The starting design was a 68-residue minibinder that laid two helices against its target, a DinB family protein from a Saprospiraceae bacterium.

Target sequence: MNLPLEYFIARFEENFTVFKGIFNDLNPGLYNWKQSDDKWSLLEIICHLVDEEREDFRRRLQFVVNNEAGQPPGINPVQWVIERSYSTQDYESKIKEFINERQASLEFLETIDPATLDNFYEHPSLGKLNGHHFLNNWLAHDYLHIKQATRLKYDLLSARGGVGLAYAGTWK

Starting binder: HRLSPKIRRELRQAFEYFRRRLEKIIRRFREIANSPKATDQDLDNAEDSLEELLWMMAHALFNILVQA

Predicted starting complex, target first:
Amino acid sequence: MNLPLEYFIARFEENFTVFKGIFNDLNPGLYNWKQSDDKWSLLEIICHLVDEEREDFRRRLQFVVNNEAGQPPGINPVQWVIERSYSTQDYESKIKEFINERQASLEFLETIDPATLDNFYEHPSLGKLNGHHFLNNWLAHDYLHIKQATRLKYDLLSARGGVGLAYAGTWK
Amino acid sequence: HRLSPKIRRELRQAFEYFRRRLEKIIRRFREIANSPKATDQDLDNAEDSLEELLWMMAHALFNILVQA
């Protein structure tokens, strides 16, 4: 029924390579660019990915698979954008942080006994939240942000490439 | 008390953040509706912004609600 742990490890390793490719250009005119004020730049996206990796998905999966006592740690991704000044962080440092965090995540995933993915946290209104919940949503989170970052690069090309892109296609 | 004061404050902060971003997106839709020069690409970009806002908001709210 559930996809095996090995599936997720392989996908996270693939996505690690994809993210490194997405973020590898150190040009400030590129990594600070965004389509509009309601969007994130590459810098803001990488900051978010670092904090979500460390403090949300890996931490919450650890909490559940290790059957830790108490409540899972609280996070507020909205507050982080402002409190941690995403738009002014050092881009190269954040790339290094993400590399370290994803490496730590892959090492952690390699240690998991697959049976512990059935461990769960009982939430009064959300029900049972097990390791499969956090693992599946973590991979979905990767894909949503890969889409976001890829769209950002497409929109940058559209804005600055000097030619229309209809020959290749559009996102519609 | 179904929600703690901490959770209620965090929900209010998240809603205010997303409300401000939504207002910017609505303004873009209004400008598109009122401009004879607006293109299909302008509409697609505004729709993408709305879709992105919605899944980011759902993620943020979920994370606030699962915390203790």

The binder's second helix made most of the contacts, running from an acidic stretch beside the target's Lys39 and Arg151 to a hydrophobic patch around the target's Leu126. The first helix rested against the target's Ser36–Asp38 loop and its Val78. All structures and binding changes described here were computed, not measured.

## Trial 1: F62Y

The binder's Phe62, in the second helix, nestled against target residues Leu126, Leu129 and His133. With tyrosine there, predicted affinity decreased. No reliable bound structure emerged, but the added hydroxyl may have been costly to bury in this largely nonpolar patch.

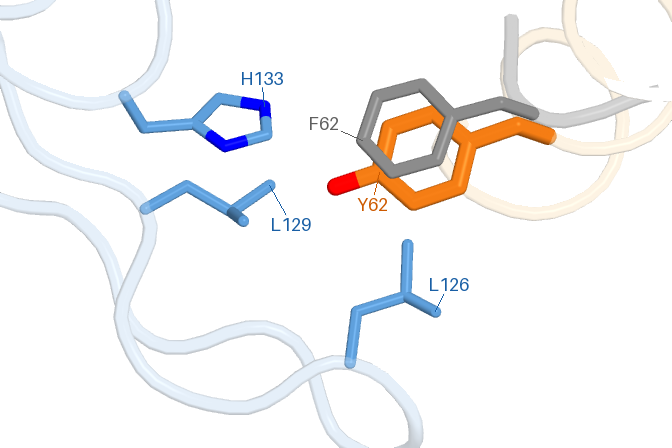
F62Y, with the old side chain in gray, the new one in orange, and the target's Leu126, Leu129 and His133 in blue. Each close-up shows one of several predicted models, with close polar atoms joined by dashes; the text follows the consensus of the predictions, so the two can differ.

## Trial 2: N45Q

This edit lengthened the binder's Asn45, a second-helix residue hydrogen-bonded to the target's Arg151. Computed binding held about level. Glutamine bonded to the target's Asp155 instead, plausibly an even trade, although binder Gln13 also lost its bond to target Gln79.

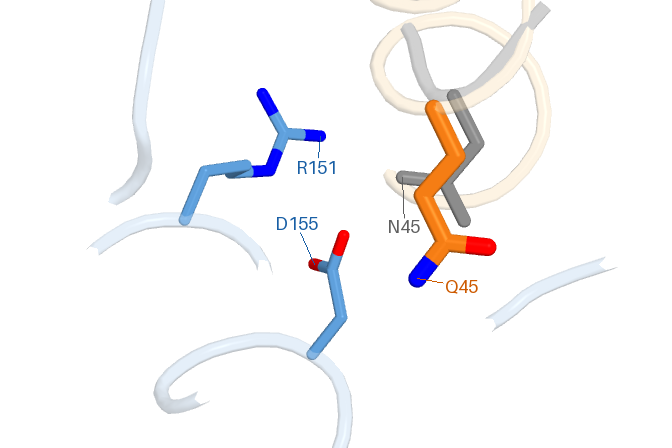
N45Q beside the target's Arg151 and Asp155.

## Trial 3: K24R

On the binder's first helix, Lys24 leaned on the target's Asp37. Swapping it for arginine left predicted affinity essentially unchanged. Arginine kept the positive charge but only grazed Asp37, suggesting that close packing here mattered little.

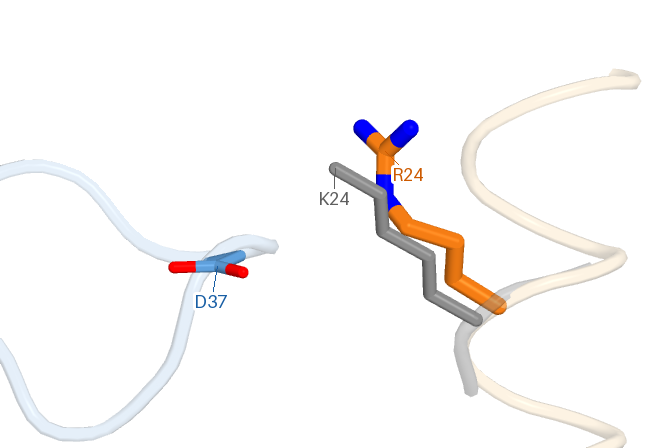
K24R near the target's Asp37.

## Trial 4: R28K/D48Q

The binder's Arg28, on the first helix, hydrogen-bonded to target Ser36 and formed a salt bridge with Asp38. Its Asp48, on the second, paired with target Lys39 and Arg151. Computed binding went down when both were replaced, and the complex could not be modelled confidently. Neutralizing an acid between two positive residues was one possible cause, and losing arginine's broad hydrogen-bonding group was another.

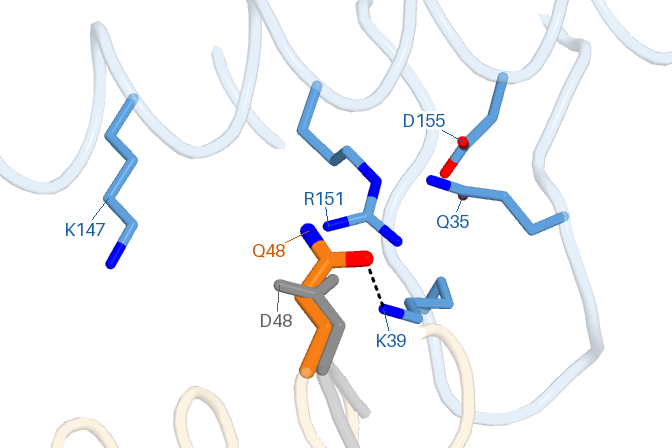
D48Q among the target's Lys39, Lys147 and Arg151.

## Trial 5: E10S

Glu10, early in the binder's first helix, only brushed the target's Ile75 and Asn76. Serine made no appreciable difference to predicted affinity. It retained a faint contact with Asn76, so the glutamate had probably contributed little.

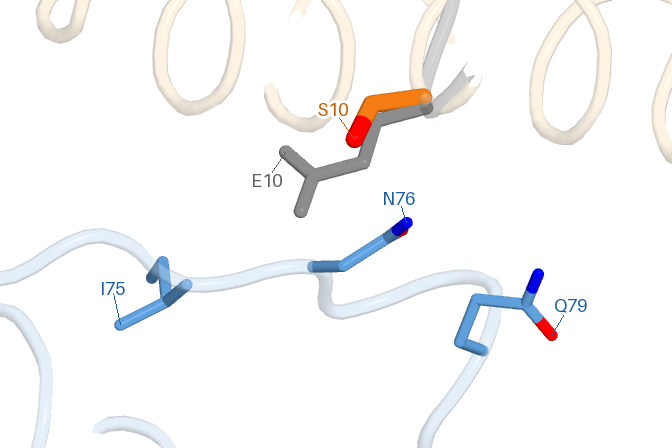
E10S with the target's Ile75, Asn76 and Gln79.

## Trial 6: R28E/D44E

These edits reversed the charge of binder Arg28, beside target Ser36 and Asp38, and lengthened binder Asp44, which paired with target Arg151 and touched Lys172. Predicted affinity decreased sharply. No dependable pose was found. Repulsion between the new Glu28 and the target's Asp38 was a plausible cause, though the two edits were not separated.

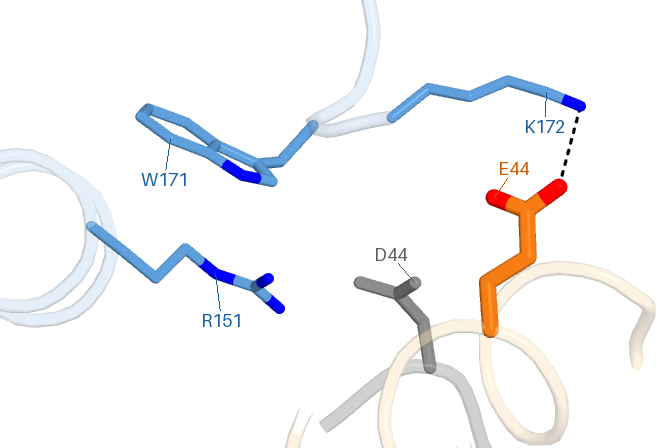
D44E near the target's Arg151, Trp171 and Lys172.

## Trial 7: E10D/V66I

Binder Glu10 sat loosely by target Ile75 and Asn76, while Val66, late in the second helix, skimmed a patch including target Arg60, Leu126 and Leu129. Computed binding went up with the two edits, and this design replaced the start as the running best.

Asp10 hydrogen-bonded to target Asn76. Ile66 packed against target Arg60, Leu126, Leu129 and Phe134, with its backbone bonded to His123. The gain could have come from the new polar contacts, from isoleucine filling hydrophobic space, or from both.

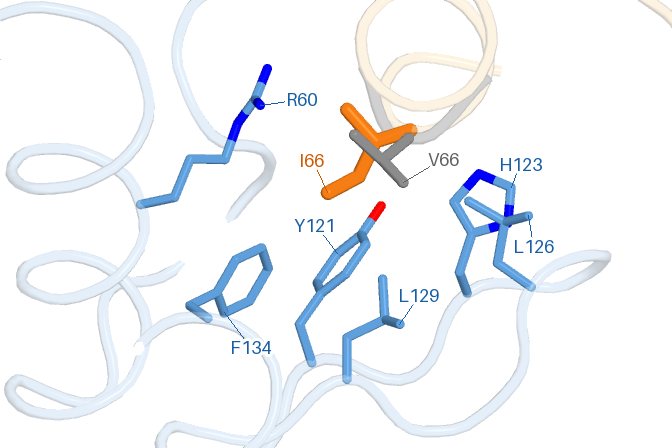
V66I amid the target's Arg60, His123, Leu126, Leu129 and Phe134.

## Trial 8: I64Y/Q67L

Near the binder's C-terminus, Ile64 scarcely reached target Asn76, and Gln67 lay on target Gly74 while bonding to the backbone of Pro72. The pair of edits brought a large decrease in predicted affinity and left the binder's placement uncertain. Leucine's side chain could not supply that hydrogen bond, and tyrosine may have crowded the target loop.

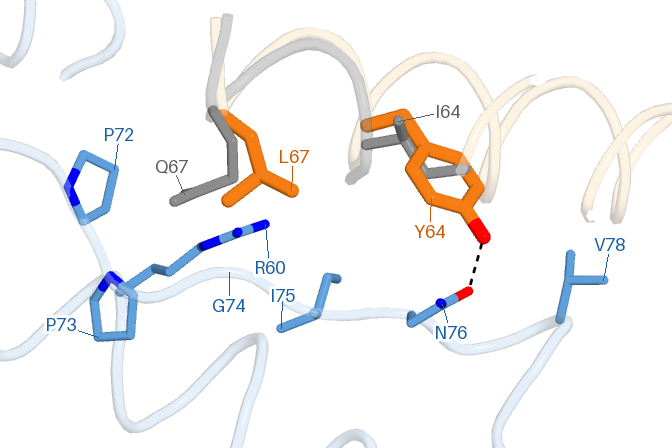
I64Y/Q67L along the target's Pro72, Gly74, Ile75 and Asn76.

## Trial 9: L65F/Q67R

Binder Gln67, beside target Pro72 and Gly74, changed this time along with Leu65, whose backbone bonded to target His123. Computed binding went down. Phe65 preserved the backbone bond, whereas Arg67 stayed on Gly74 but lost the bond to Pro72. The extra bulk or positive charge may have fitted poorly, but neither edit could be blamed alone.

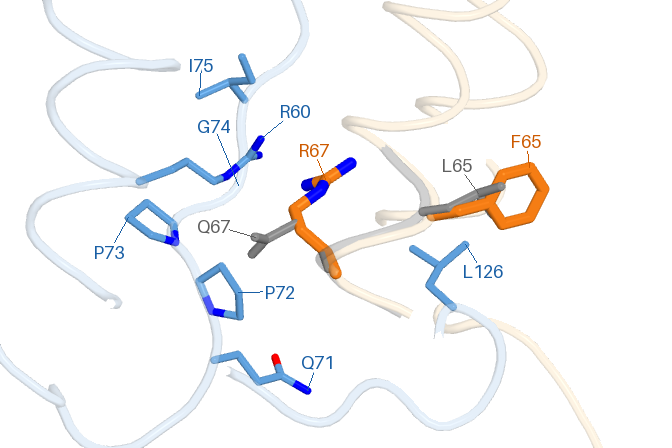
L65F/Q67R with the target's Arg60, Pro72, Gly74 and Leu126.

## Trial 10: M56F

Midway along the binder's second helix, Met56 rested on the target's Trp40. Predicted affinity increased with phenylalanine, and the edit joined the running best. Phe56 kept Trp40 and also reached target Pro77, Val78 and Val81. The rigid ring probably filled this hydrophobic hollow better, outweighing hydrogen bonds lost elsewhere.

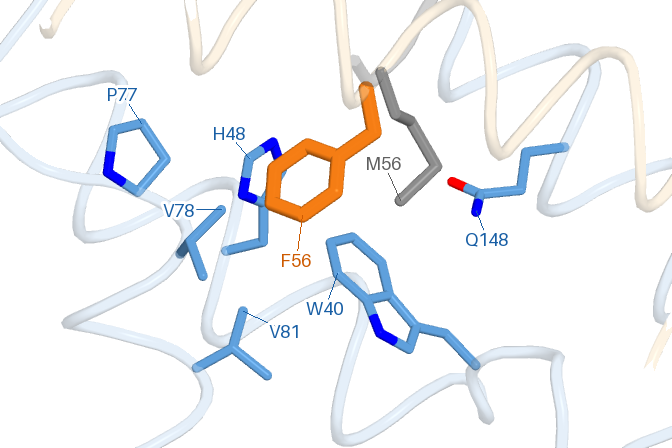
M56F among the target's Trp40, Pro77, Val78 and Val81.

## Trial 11: Y17W/W55S

The binder's Tyr17, on the first helix, lay against target Val78 and Val81, and its Trp55, on the second, against target Leu144 and His145. Enlarging one and shrinking the other hardly moved computed binding. Trp17 added a contact with target Ile82, while Ser55 only just reached Leu144. Either the effects cancelled or both were small.

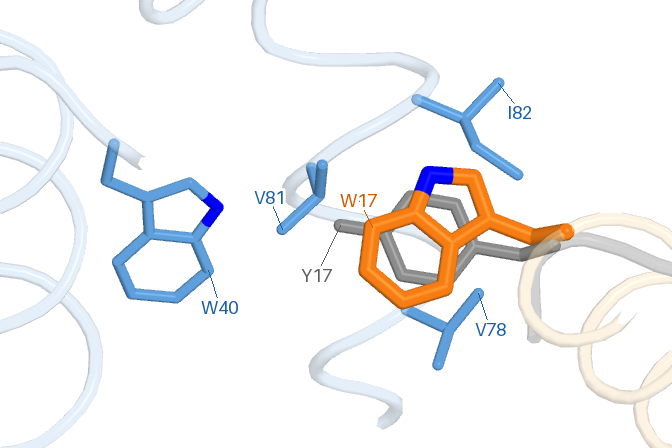
Y17W beside the target's Trp40, Val78, Val81 and Ile82.

## Trial 12: R28F/E51R

Binder Arg28 gripped target Ser36 and Asp38, while Glu51, on the second helix, had only marginal contact with target Lys147. Replacing them sent computed binding far down. Neither new residue held a lasting contact with the target. Losing Arg28's polar bonds may have hurt, as may placing another positive charge near Lys147.

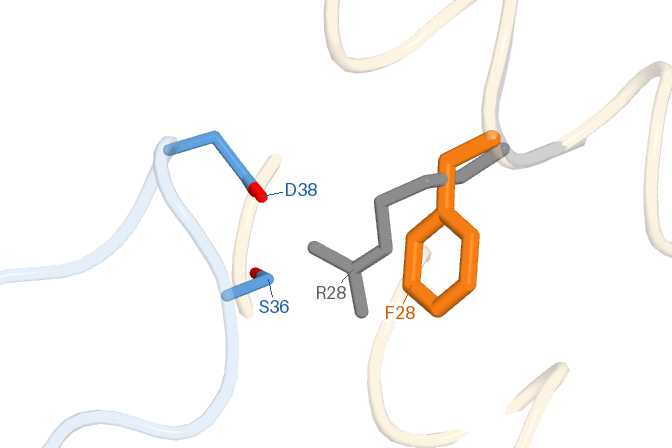
R28F with the target's Ser36 and Asp38.

## Trial 13: N63A

Asn63, in the binder's second helix, hydrogen-bonded to the target's Arg60 and touched its Ile75. Trimming it to alanine increased predicted affinity, and the edit was carried forward. Ala63 bonded to Arg60 through its backbone and tucked against target Ile75 and Pro77. A methyl group likely suited these nonpolar neighbors better than an amide did.

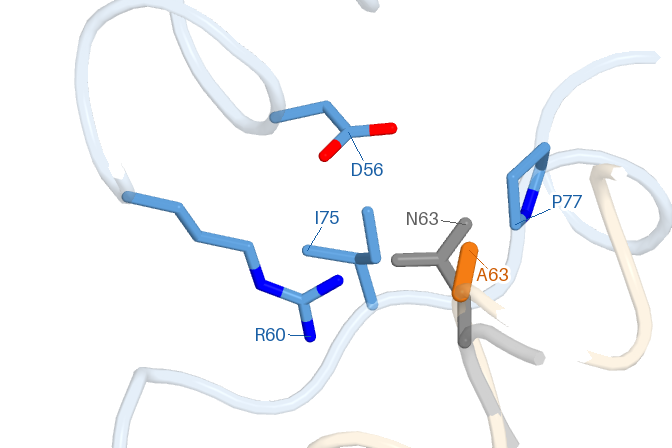
N63A near the target's Arg60, Ile75 and Pro77.

## Trial 14: R21Y/Q67E

The binder's Arg21, on the first helix, bonded to the backbone of target Asp38 and Lys39. Its Gln67 now made a backbone bond to target Gln71 and still touched Gly74. Computed binding went up, so both edits entered the running best.

Tyr21 lay against Asp38 without arginine's hydrogen bonds, and Glu67 kept glutamine's contacts. The binder became more negative overall, but the contacts did not explain the gain.

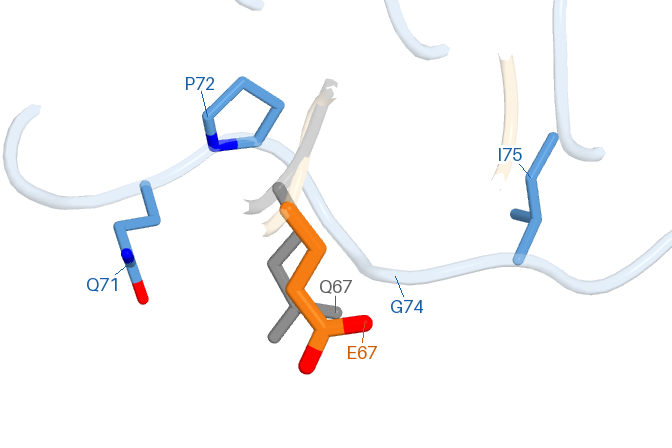
Q67E alongside the target's Gln71, Pro72, Gly74 and Ile75.

## Trial 15: Q13S/I64V

Two binder residues beside target Asn76 were shortened: first-helix Gln13, which bonded to it and packed against target Gln79, and Ile64, which leaned on it. Predicted affinity decreased steeply. Both replacements still reached Asn76, but the Gln79 contact vanished, as did backbone bonds from binder Glu67 and Ala68 to target Gln71 and His123. The smaller side chains may have supported the binder's C-terminal end less well.

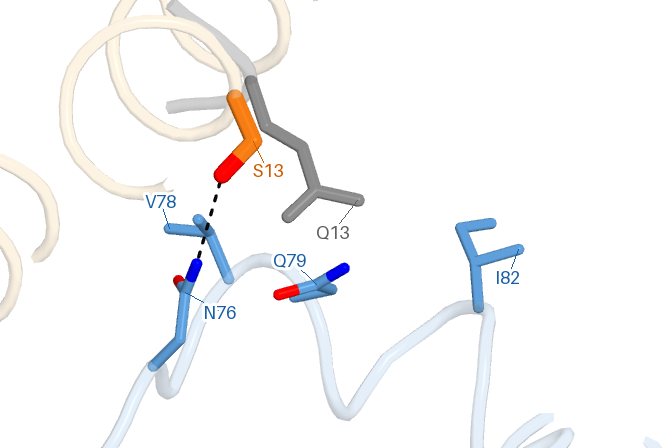
Q13S with the target's Asn76, Val78 and Gln79.

## Trial 16: W55E

The binder's Trp55, resting on target Leu144, was changed alone. Computed binding stayed about where it had been. Glu55 made only glancing contact with Leu144, while binder Tyr17 gained packing and binder Asp48 lost its salt bridge to target Arg151. Together with trial 11, this suggested that the large ring was dispensable.

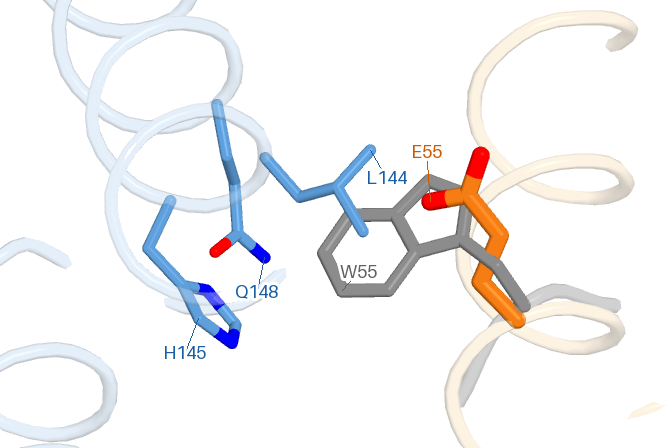
W55E near the target's Leu144, His145 and Gln148.

## Trial 17: Q13Y/E51L

Tyrosine replaced binder Gln13, which engaged target Asn76 and Gln79, and leucine replaced binder Glu51, at the fringe of target Lys147. The decrease in predicted affinity was large. Tyr13 touched Gln79 but no longer bonded to Asn76, Leu51 found no stable partner, and binder Asp48 parted from target Arg151. That salt bridge had also broken in trial 16 at no evident cost, so losing the amide at 13 or the charge at 51 seemed a likelier cause.

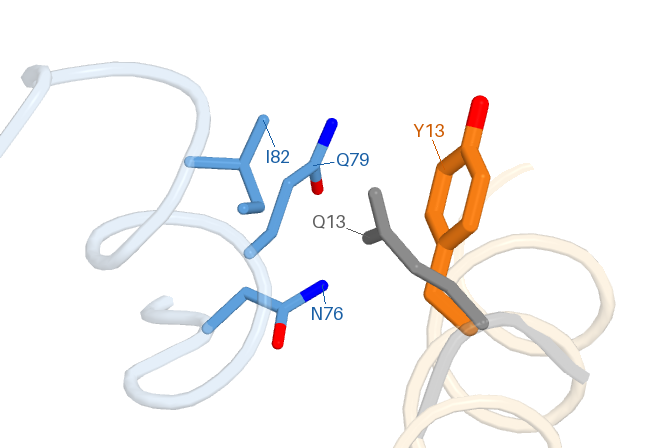
Q13Y beside the target's Asn76, Gln79 and Ile82.

## Trial 18: S49D/A63R

On the binder's second helix, Ser49 hydrogen-bonded to target Asp38, and Ala63 sat against target Ile75 and Pro77 with its backbone bonded to Arg60. After both edits, computed binding went down by a wide margin, and no trustworthy complex was obtained. Aspartate may have repelled Asp38, and arginine was probably too large for alanine's niche.

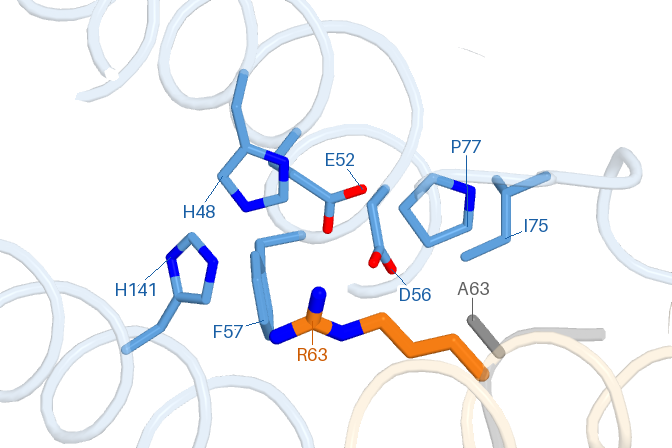
A63R among the target's Glu52, Asp56, Ile75 and Pro77.

## The resulting design

The overall best was the design from trial 14, carrying E10D/R21Y/M56F/N63A/V66I/Q67E. Its predicted affinity was far above that of the start, and its interface was modelled with confidence.

Final binder: HRLSPKIRRDLRQAFEYFRRYLEKIIRRFREIANSPKATDQDLDNAEDSLEELLWFMAHALFAILIEA

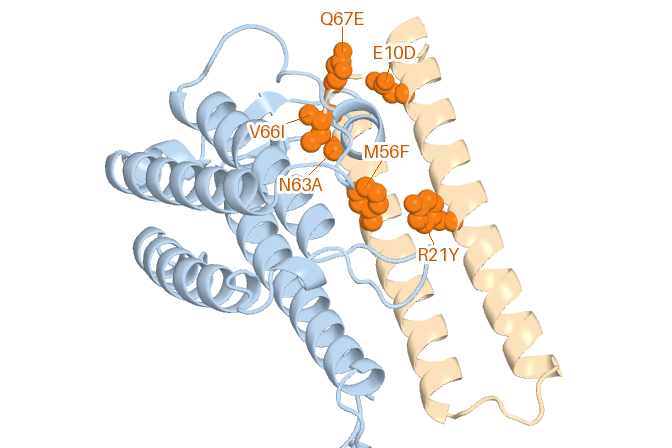
The whole final complex, with the target in pale blue, the binder in pale orange, and side chains that differ from the start as orange spheres.

## What the target wanted

The predictions favored nonpolar side chains sized to their sites along the binder's second helix. The clearest cases were phenylalanine at 56, between target Trp40 and Val78, and alanine at 63, against target Ile75 and Pro77. Phe62 and Ile66 covered the patch around target Leu126 and Leu129, though Ile66 was never tested alone.

Around this core, the favored design matched the target's polar groups. Binder Arg28 and Ser49 met target Asp38, binder Asp44, Asp48 and Glu52 faced target Arg151 and Lys39, and binder Asp10 and Gln13 bonded to target Asn76. The binder's His59, never edited, bonded to the target's Glu52 and Asp56. Binder positions 24, 45 and 55 tolerated the replacements tried.

The predictions argued against a hydroxyl on the ring at 62. With less certainty, because the edits came in pairs, they also argued against replacing binder Arg28 or Gln13, removing the acids at 48 and 51, adding an acid at 49, or putting a bulky side chain at 63.